# Nanobody mutations against a DUF2288 domain-containing protein

The target is a DUF2288 domain-containing protein from Gammaproteobacteria.

Target sequence: MSQQAPDPKDPQLLRQKLALETARIGWRELEAHHARGVVVQVADQLDLVEVAMQLISDNKPQFEAWLASGEIGPVADADAHTWHHESAAVWALVVAPWVLVQQRGENEAAGKPASARLQ

Starting nanobody, numbered sequentially along the chain: QVQLVETGGGLVQAGGSLRLSCAASGNVSNINSMGWYRQAPGKQRELVAAIGYFGRAEYADSVQGRFTISRDNAKNAVYLQMNSLTPEDTAVYFCNAFEYSAARGGGAEDYWGQGTQVTVSS

A model of the two together, with the target as the first chain:
């Protein structure tokens, strides 16, 4: 194992580090972030780490395409309320100032959040 | 610009304990990971422990069970509790912080402290 700090721009190392920093966390721990408007929901069919990599690389065309398709977007307050009541957990990954979240689970289509469809 | 300030190093007898602290200051937001590396004379710098924003910790095999990393996100601070120290733990310990940013232009930034000496006498 290398003893040097990883090159932050090496895509293979960046992907590995982002995967390690992705966490399953209770929605209630993110409610302050939601209140500040920095939570971005990522649709279940997307790879959360790949979305983070495109943000870090400033790939505006890809990010705009995901927004237009509804594959990323804010968490609707109604969904946040439901997740609070249910003590739901999400996958979470920080790319400052944003917190990317994904609800991914066994019933992914049935659990798709309404905020991914906000128009 | 982020600055890291380390404290808590020093001289201790084998079997003893030390607690290292490091706080980040400057234009910080949500620092993704923070951690500690160490470098002994004549050796390469090696990871000791790292902890992600949400508290997931990793440890080098040589310190597992003896060292505990923790962080306080409100303070952008990271701590290393070092127990059962041996002379092999003697090194300069460096605080590290890593930030992934979507801010203008995007990026990933790697910040380092100046290091603090830990010396474990036999």
């Amino acid at each position: 194992m290398s003893q040097q700090a990883p090159d932050p721009k090496d895509p293979q190392l960046l992907r590995q580090k982002l995967a390690l920093e992705t966490a399953r966390i209770g929605w209630r721990e993110l409610e302050a972030h939601h209140a500040r408007g920095v939570v971005v929901q990522v649709a279940d069919q997307l790879d959360l780490v790949e979305v983070a990599m495109q943000l870090i690389s400033d790939n505006k065309p890809q990010f705009e395409a995901w927004l237009a398709s509804g594959e990323i977007g804010p968490v609707a307050d109604a969904d946040a309320h439901t997740w609070h009541h249910e003590s739901a957990a999400v996958w979470a990954l920080v790319v400052a100032p944003w917190v990317l979240v994904q609800q991914r689970g066994e019933n992914e289509a049935a659990g798709k959040p309404a905020s991914a469809r906000l128009q | 610009q982020v600055q890291l300030v380390e404290t808590g190093g020093g001289l201790v007898q084998a079997g003893g304990s030390l607690r290292l602290s490091c706080a980040a200051s400057g234009n910080v937001s949500n620092i993704n990971s923070m951690g500690w590396y160490r470098q002994a004379p004549g050796k390469q710098r090696e990871l000791v422990a790292a902890i992600g924003y949400f508290g997931r910790a990793e440890y080098a095999d040589s310190v597992q069970g003896r060292f505990t990393i923790s962080r306080d996100n409100a303070k952008n601070a990271v701590y290393l509790q070092m127990n059962s120290l041996t002379p092999e733990d003697t090194a300069v310990y460096f605080c590290n912080a890593f930030e992934y940013s979507a801010a203008r232009g995007g990026g990933a930034e790697d910040y380092w402290g100046q290091g603090t000496q830990v010396t474990v006498s036999s």

Every structure here is a computed model, and whether a mutation helps, harms or leaves binding alone was also judged by computation, not by experiment.

## S33Y with G106S

This mutant swaps S33 in CDR1 for tyrosine and G106 in CDR3 for serine. Its predicted binding is reduced, so the start remains the best design so far. In the start, S33 hydrogen-bonds to the target's E21, a helix residue, while G106 makes only marginal contact with L55, I56 and D58. Neither new side chain is placed confidently in the model, so the contacts do not explain the loss. One possibility is that the added bulk is hard to fit, but the two mutations were made together and cannot be told apart.

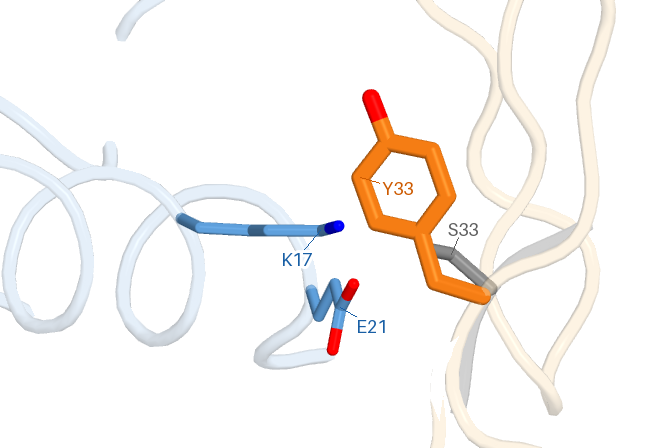
S33Y in close-up, with the old side chain gray, the new one orange and the target's K17 and E21 blue. These views use one predicted model apiece and draw its polar contacts as dashes; the text counts only contacts that most of the models share.

## Y100V

Replacing Y100 in CDR3 with valine improves predicted binding, and V100 is carried forward. The tyrosine lies against the target's L14, K17, L18, E21 and I56. The valine reaches fewer residues, touching L18, I56 and the strand residue V95, and the backbone-to-backbone hydrogen bond with A96 stays in place. The contact list alone would not foretell a gain. A plausible reason is that a compact, nonpolar side chain suits this greasy patch better than a large one carrying a hydroxyl.

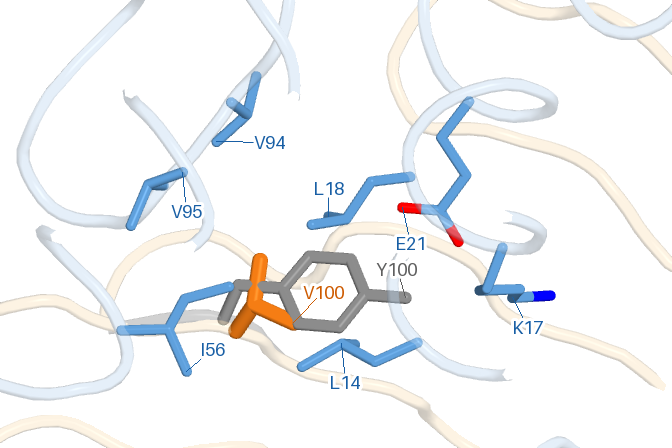
Y100V beside the target's L14, K17, L18, E21, I56, V94 and V95.

## G105L

G105 sits further along CDR3, and changing it to leucine leaves predicted binding essentially unchanged. The best design so far still has glycine here. G105 has only a glancing contact with the target's D58, and L105 finds no lasting partner at all. The modelled pose also shifts: S101 loses its hydrogen bond to the backbone of A96, and G107 loses its backbone pairing with I56. Why these losses cost nothing overall is not clear from the contacts.

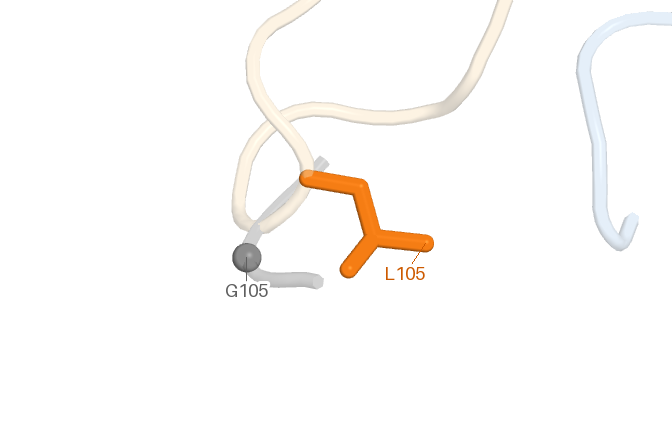
G105L, with the old binder laid onto the new pose; no target residue is close enough to be drawn.

## A102F

With phenylalanine in place of A102 in CDR3, the modelled interface deteriorates, and the alanine stays. A102 contributes a backbone-to-backbone hydrogen bond with the target's A96, next to the strand that V100 also pairs with. The model does not place F102 with confidence, so its contacts cannot be read. The large aromatic ring may simply be too big for this spot.

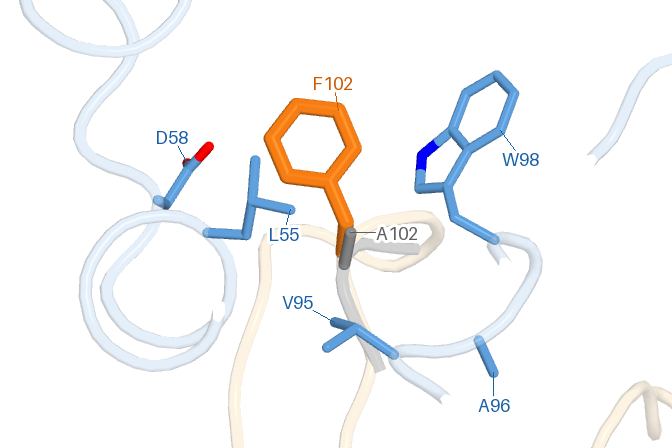
A102F near the target's L55, D58, V95, A96 and W98.

## S33I

Position 33 in CDR1 is changed again, this time to isoleucine and on its own. Predicted binding is improved, and I33 joins V100 in the best design so far. The serine's hydrogen bond to the target's E21 disappears. In exchange, I33 rests against K17 and L20 on the same helix, while F54 gives up its contact with A23. The likely benefit is nonpolar: isoleucine can bury surface against L20 and the carbon chain of K17, which a small polar serine cannot do.

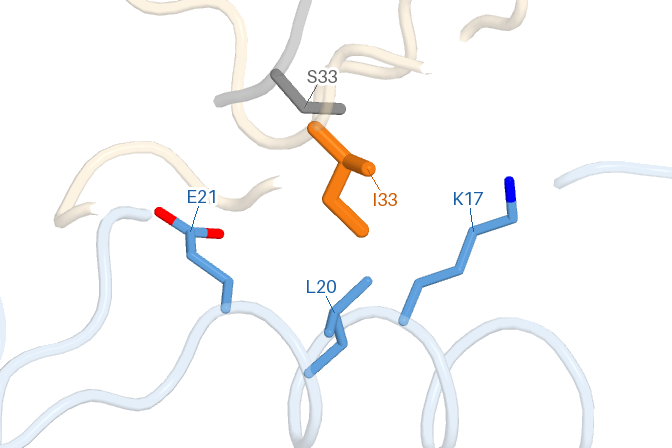
S33I with the target's K17, L20 and E21.

## A102V with A108I

Two CDR3 alanines change together here, A102 to valine and A108 to isoleucine. The modelled interface improves, and both mutations are kept. V102 holds on to the backbone pairing with the target's A96 and adds side-chain contact with L55 and V95. I108 still meets P8, as the alanine did, and now reaches K9 as well. Around them, F54 gains contact with L93 and D110 with P8, while V100 loses V95 and G107 loses its backbone hydrogen bond with I56. Added nonpolar surface is a reasonable explanation, though this mutant cannot say which of the two mutations matters more.

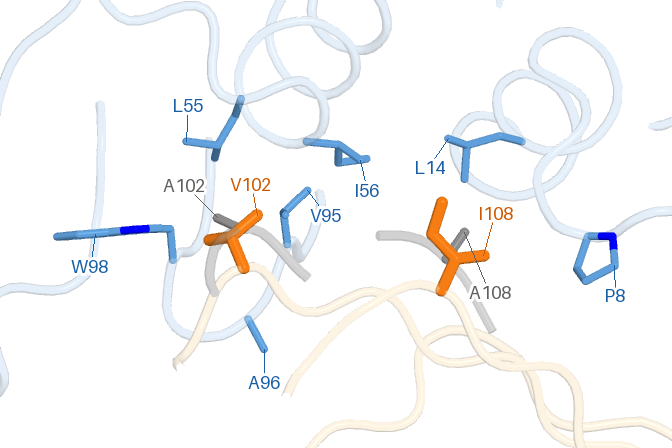
A102V and A108I among the target's P8, L14, L55, I56, V95, A96 and W98.

## V102G

This mutant strips the side chain from V102 and leaves I108 in place. Predicted binding is reduced, so the valine remains. G102 keeps its backbone hydrogen bond with the target's A96 but loses the contacts with L55 and V95. Nearby, V100 drops its own backbone pairing with A96 while regaining V95. F54 trades L93 and V99 for A23, and R56 picks up L20. The result suggests that V102's modest nonpolar side chain is useful in itself, beyond what the backbone provides.

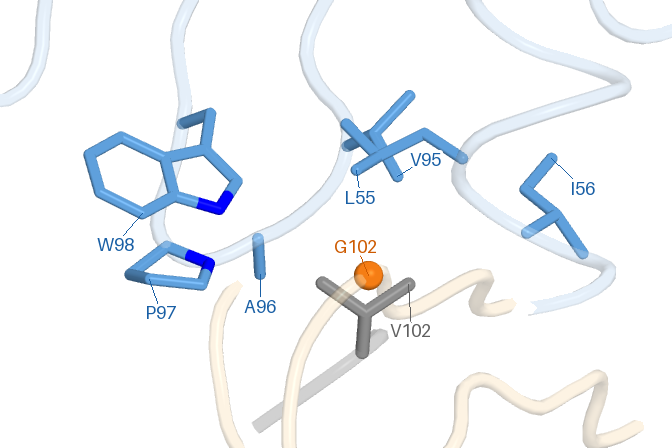
V102G near the target's L55, I56, V95, A96, P97 and W98.

## G105P

G105 becomes proline, and predicted binding is again unchanged, neither clearly better nor worse than the best design so far, which keeps its glycine. Neither residue has a steady partner on the target. The small differences lie elsewhere: F98 gains contact with the target's P8, and D110 loses it. With the side chain at 105 facing no target residue, a neutral result is unsurprising.

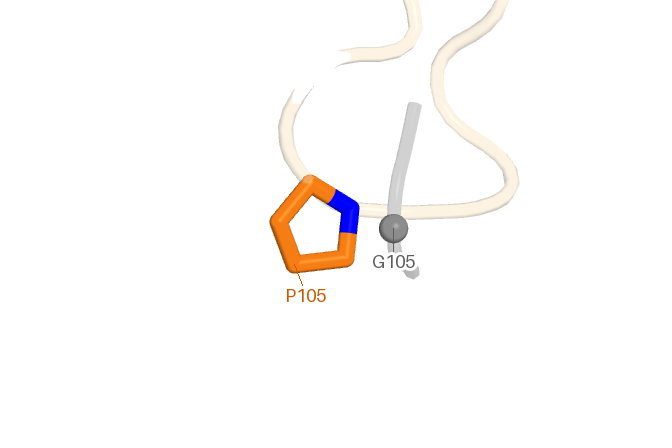
G105P, with the old binder laid onto the new pose; no target residue is close enough to be drawn.

## F98W

Exchanging one aromatic residue for a larger one, F98 to tryptophan in CDR3, improves predicted binding. W98 enters the best design so far. Both side chains rest on the same two helix residues of the target, L14 and K17, and both I108 and D110 lose contact with P8. The list of partners therefore shows no gain. Tryptophan's broader aromatic surface may cover L14 and the carbon chain of K17 more fully, but that is an inference.

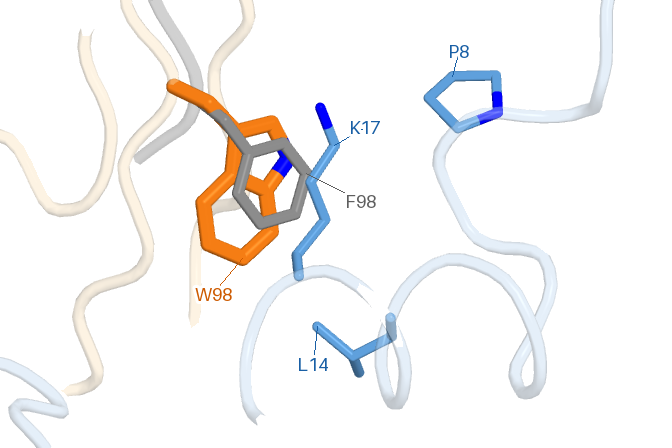
F98W over the target's L14 and K17, with P8 nearby.

## N30S

N30 lies in CDR1, and its replacement by serine makes no real difference to predicted binding. The asparagine is retained. It has no steady contact with the target, and S30 manages only a faint one with V94. One small polar residue replaces another at the margin of the interface, so little was at stake.

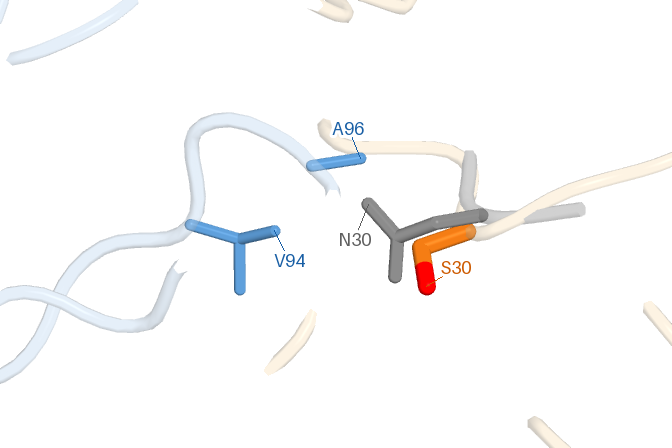
N30S with the target's V94 and A96.

## F54H

F54 in CDR2 gives way to histidine, and predicted binding is strongly reduced. The phenylalanine stays. It sits among the target's I25, L30, A92, V94 and V99, a thoroughly nonpolar group drawn mostly from the strands. In the mutant the pose shifts: H54 touches I56 instead and hydrogen-bonds to the backbone of A96. Y53 loses E21 and V94, and V100 loses its backbone pairing with A96. A more polar ring is probably a poor match for such a greasy pocket, and the new hydrogen bond does not make up for it.

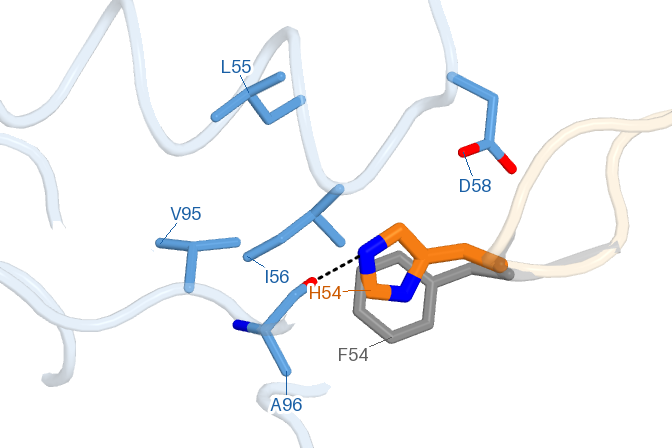
F54H, with the old binder laid onto the new pose and the target's L55, I56, D58, V95 and A96 drawn.

## S101A

Removing the hydroxyl from S101 in CDR3, by mutation to alanine, sharply worsens the modelled interface. Serine is kept. Its side chain hydrogen-bonds to the backbone of the target's A96, whereas A101 can only lie against that residue. Other contacts rearrange too: N32 loses its hydrogen bond to E21, Y53 exchanges side-chain contact with E21 for a backbone hydrogen bond, and R56 gains L20. The simplest reading is that the lost polar contact with A96 matters.

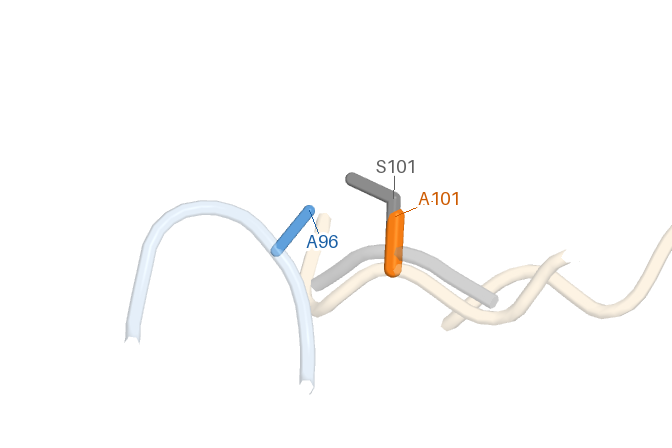
S101A beside the target's A96.

## W98D

Aspartate replaces W98, and predicted binding falls by a wide margin. Tryptophan remains in the best design so far. W98 covers the target's L14 and K17, but D98 is not confidently positioned, so there are no reliable new contacts to compare. A negative charge might seem a natural partner for the positively charged K17. Here it apparently cannot replace the broad nonpolar surface that also covers L14.

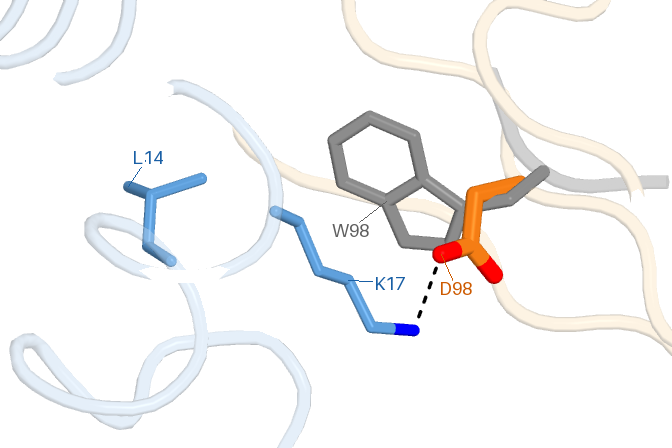
W98D near the target's L14 and K17.

## S101T

Threonine, which keeps a hydroxyl and adds a methyl group, takes the place of S101. Predicted binding is unchanged, and the best design so far still carries serine. T101 retains the hydrogen bond to the backbone of the target's A96 and also rests against that residue. Preserving the hydroxyl seems to be enough to hold binding level, while the extra methyl brings no evident benefit.

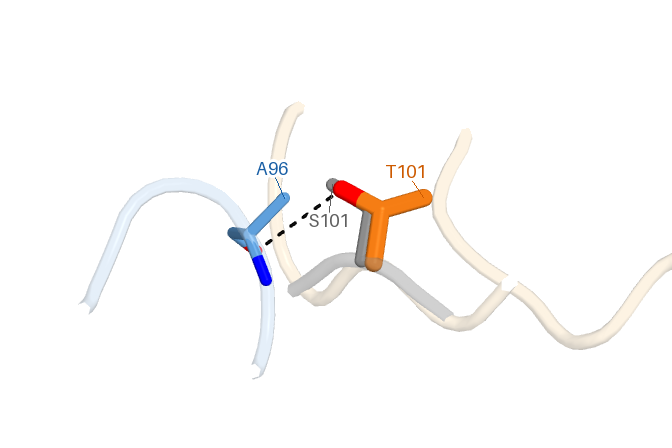
S101T beside the target's A96.

## Y53N with A103K

This mutant pairs Y53N in CDR2 with A103K in CDR3, and predicted binding is reduced. Neither mutation is kept. Y53 lies against the target's E21 and V94; N53 stays near E21, now with a hydrogen bond, but no longer reaches V94. A103 only grazes A96 and P97, and K103 has no steady partner. Elsewhere, S101 loses its hydrogen bond to the backbone of A96, and F54 swaps V99 for A23. L47 gains L118, and R56 gains L20. Losing the aromatic ring at 53 may contribute, but the two mutations are not separated.

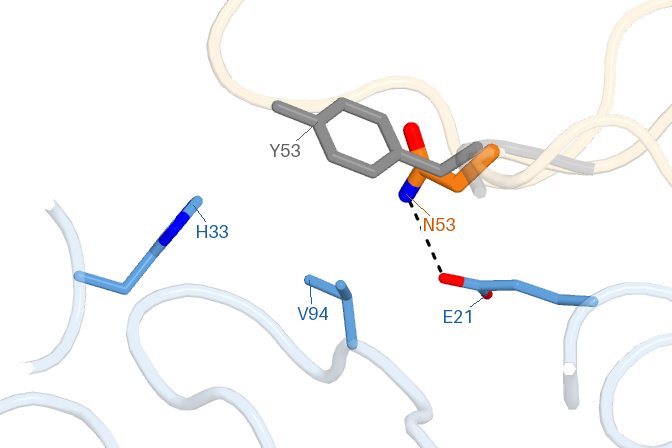
Y53N with the target's E21, H33 and V94.

## S101M

At position 101, methionine offers a long nonpolar side chain in place of serine. The modelled interface deteriorates, and S101 stays. M101 touches the target's A96 but cannot make the side-chain hydrogen bond to its backbone. As in the alanine mutant, N32 loses its hydrogen bond to E21, and Y53 replaces side-chain contact there with a backbone hydrogen bond. Extra nonpolar bulk does not appear to compensate for the missing hydroxyl.

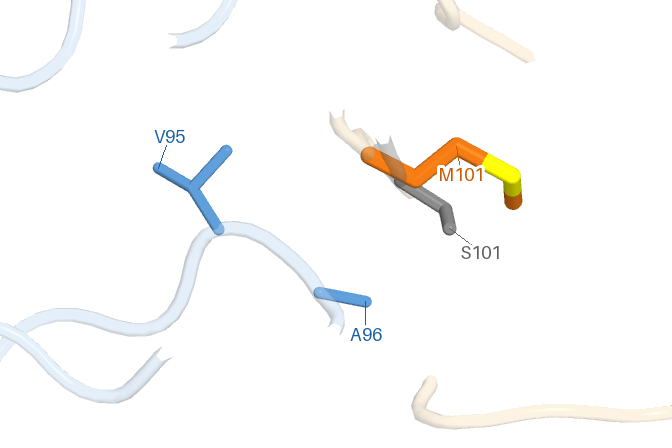
S101M beside the target's V95 and A96.

## R56H

R56 in CDR2 changes to histidine with no real effect on predicted binding, and the arginine is retained. Its side chain hydrogen-bonds to the backbone of the target's A19 and T22. H56 gives up those bonds and settles against L20 and A23 instead, while A50 also gains L20. One kind of contact seems to stand in for the other, which would explain the even result.

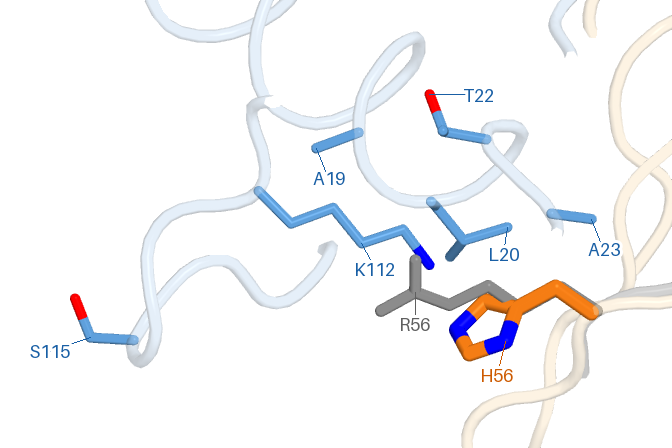
R56H near the target's A19, L20, T22, A23, K112 and S115.

## F54A

F54 is cut back to alanine, and predicted binding is greatly reduced. Phenylalanine therefore stays. Its ring fills the space among the target's I25, L30, A92, V94 and V99. The model gives no trustworthy placement for A54, so its contacts remain unknown. Alanine is nonpolar but small, which suggests that this site needs size as well as greasiness.

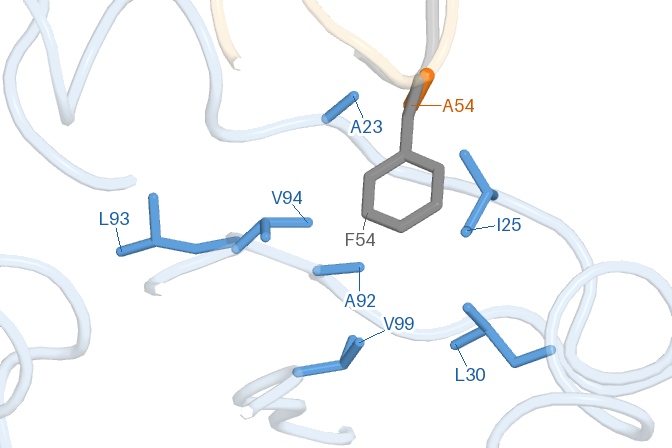
F54A, laid onto the earlier design's pose, with the target's A23, I25, L30, A92, L93, V94 and V99.

## The best design overall

The best design carries S33I, F98W, Y100V, A102V and A108I, and its predicted binding is far better than that of the start.

Final sequence: QVQLVETGGGLVQAGGSLRLSCAASGNVSNINIMGWYRQAPGKQRELVAAIGYFGRAEYADSVQGRFTISRDNAKNAVYLQMNSLTPEDTAVYFCNAWEVSVARGGGIEDYWGQGTQVTVSS

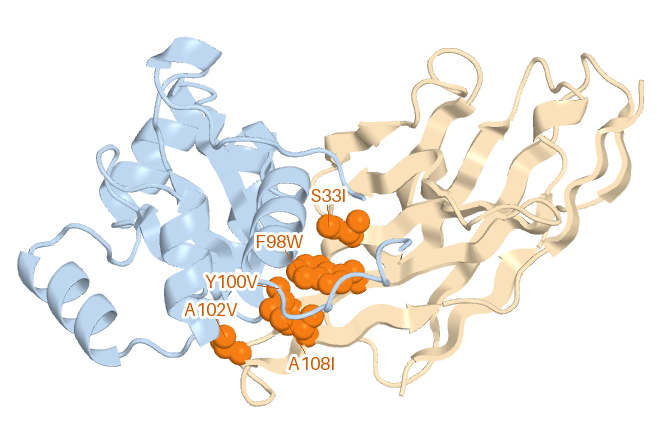
The whole final complex, with the target pale blue, the binder pale orange and the side chains that differ from the start as orange spheres.

## What this target wants from a binder

The predictions favor a largely nonpolar surface, anchored by a few well-placed hydrogen bonds.

F54 is the clearest anchor. Its pocket, lined by the target's I25, L30, A92, V94 and V99, calls for a large, nonpolar aromatic side chain; both histidine and alanine are predicted to be very costly. Position 98 also favors a broad aromatic over L14 and K17, with tryptophan ahead of phenylalanine and aspartate strongly disfavored.

Along the target's A96 strand, fit matters as much as greasiness. Valine is preferred to tyrosine at 100. At 102, valine is favored over glycine, while phenylalanine fares worse than the original alanine. Isoleucine at 108 arrived together with V102, so its own value is unproven. At 33, isoleucine against K17 and L20 is favored over serine; tyrosine looks unpromising, but it was tried only alongside G106S.

Position 101 needs a small side chain with a hydroxyl. Serine and threonine are level, while alanine and methionine lose ground. The hydrogen bond to A96 is probably important, although the G105L mutant lost it in the model without a predicted penalty.

Y53 is best left alone for now, since its only replacement came paired with A103K. Positions 30, 56 and 105 tolerate the changes tried, so they are reasonable places to adjust other properties. The main things to avoid are polar or undersized residues at 54, a negative charge at 98, and oversized side chains at 102.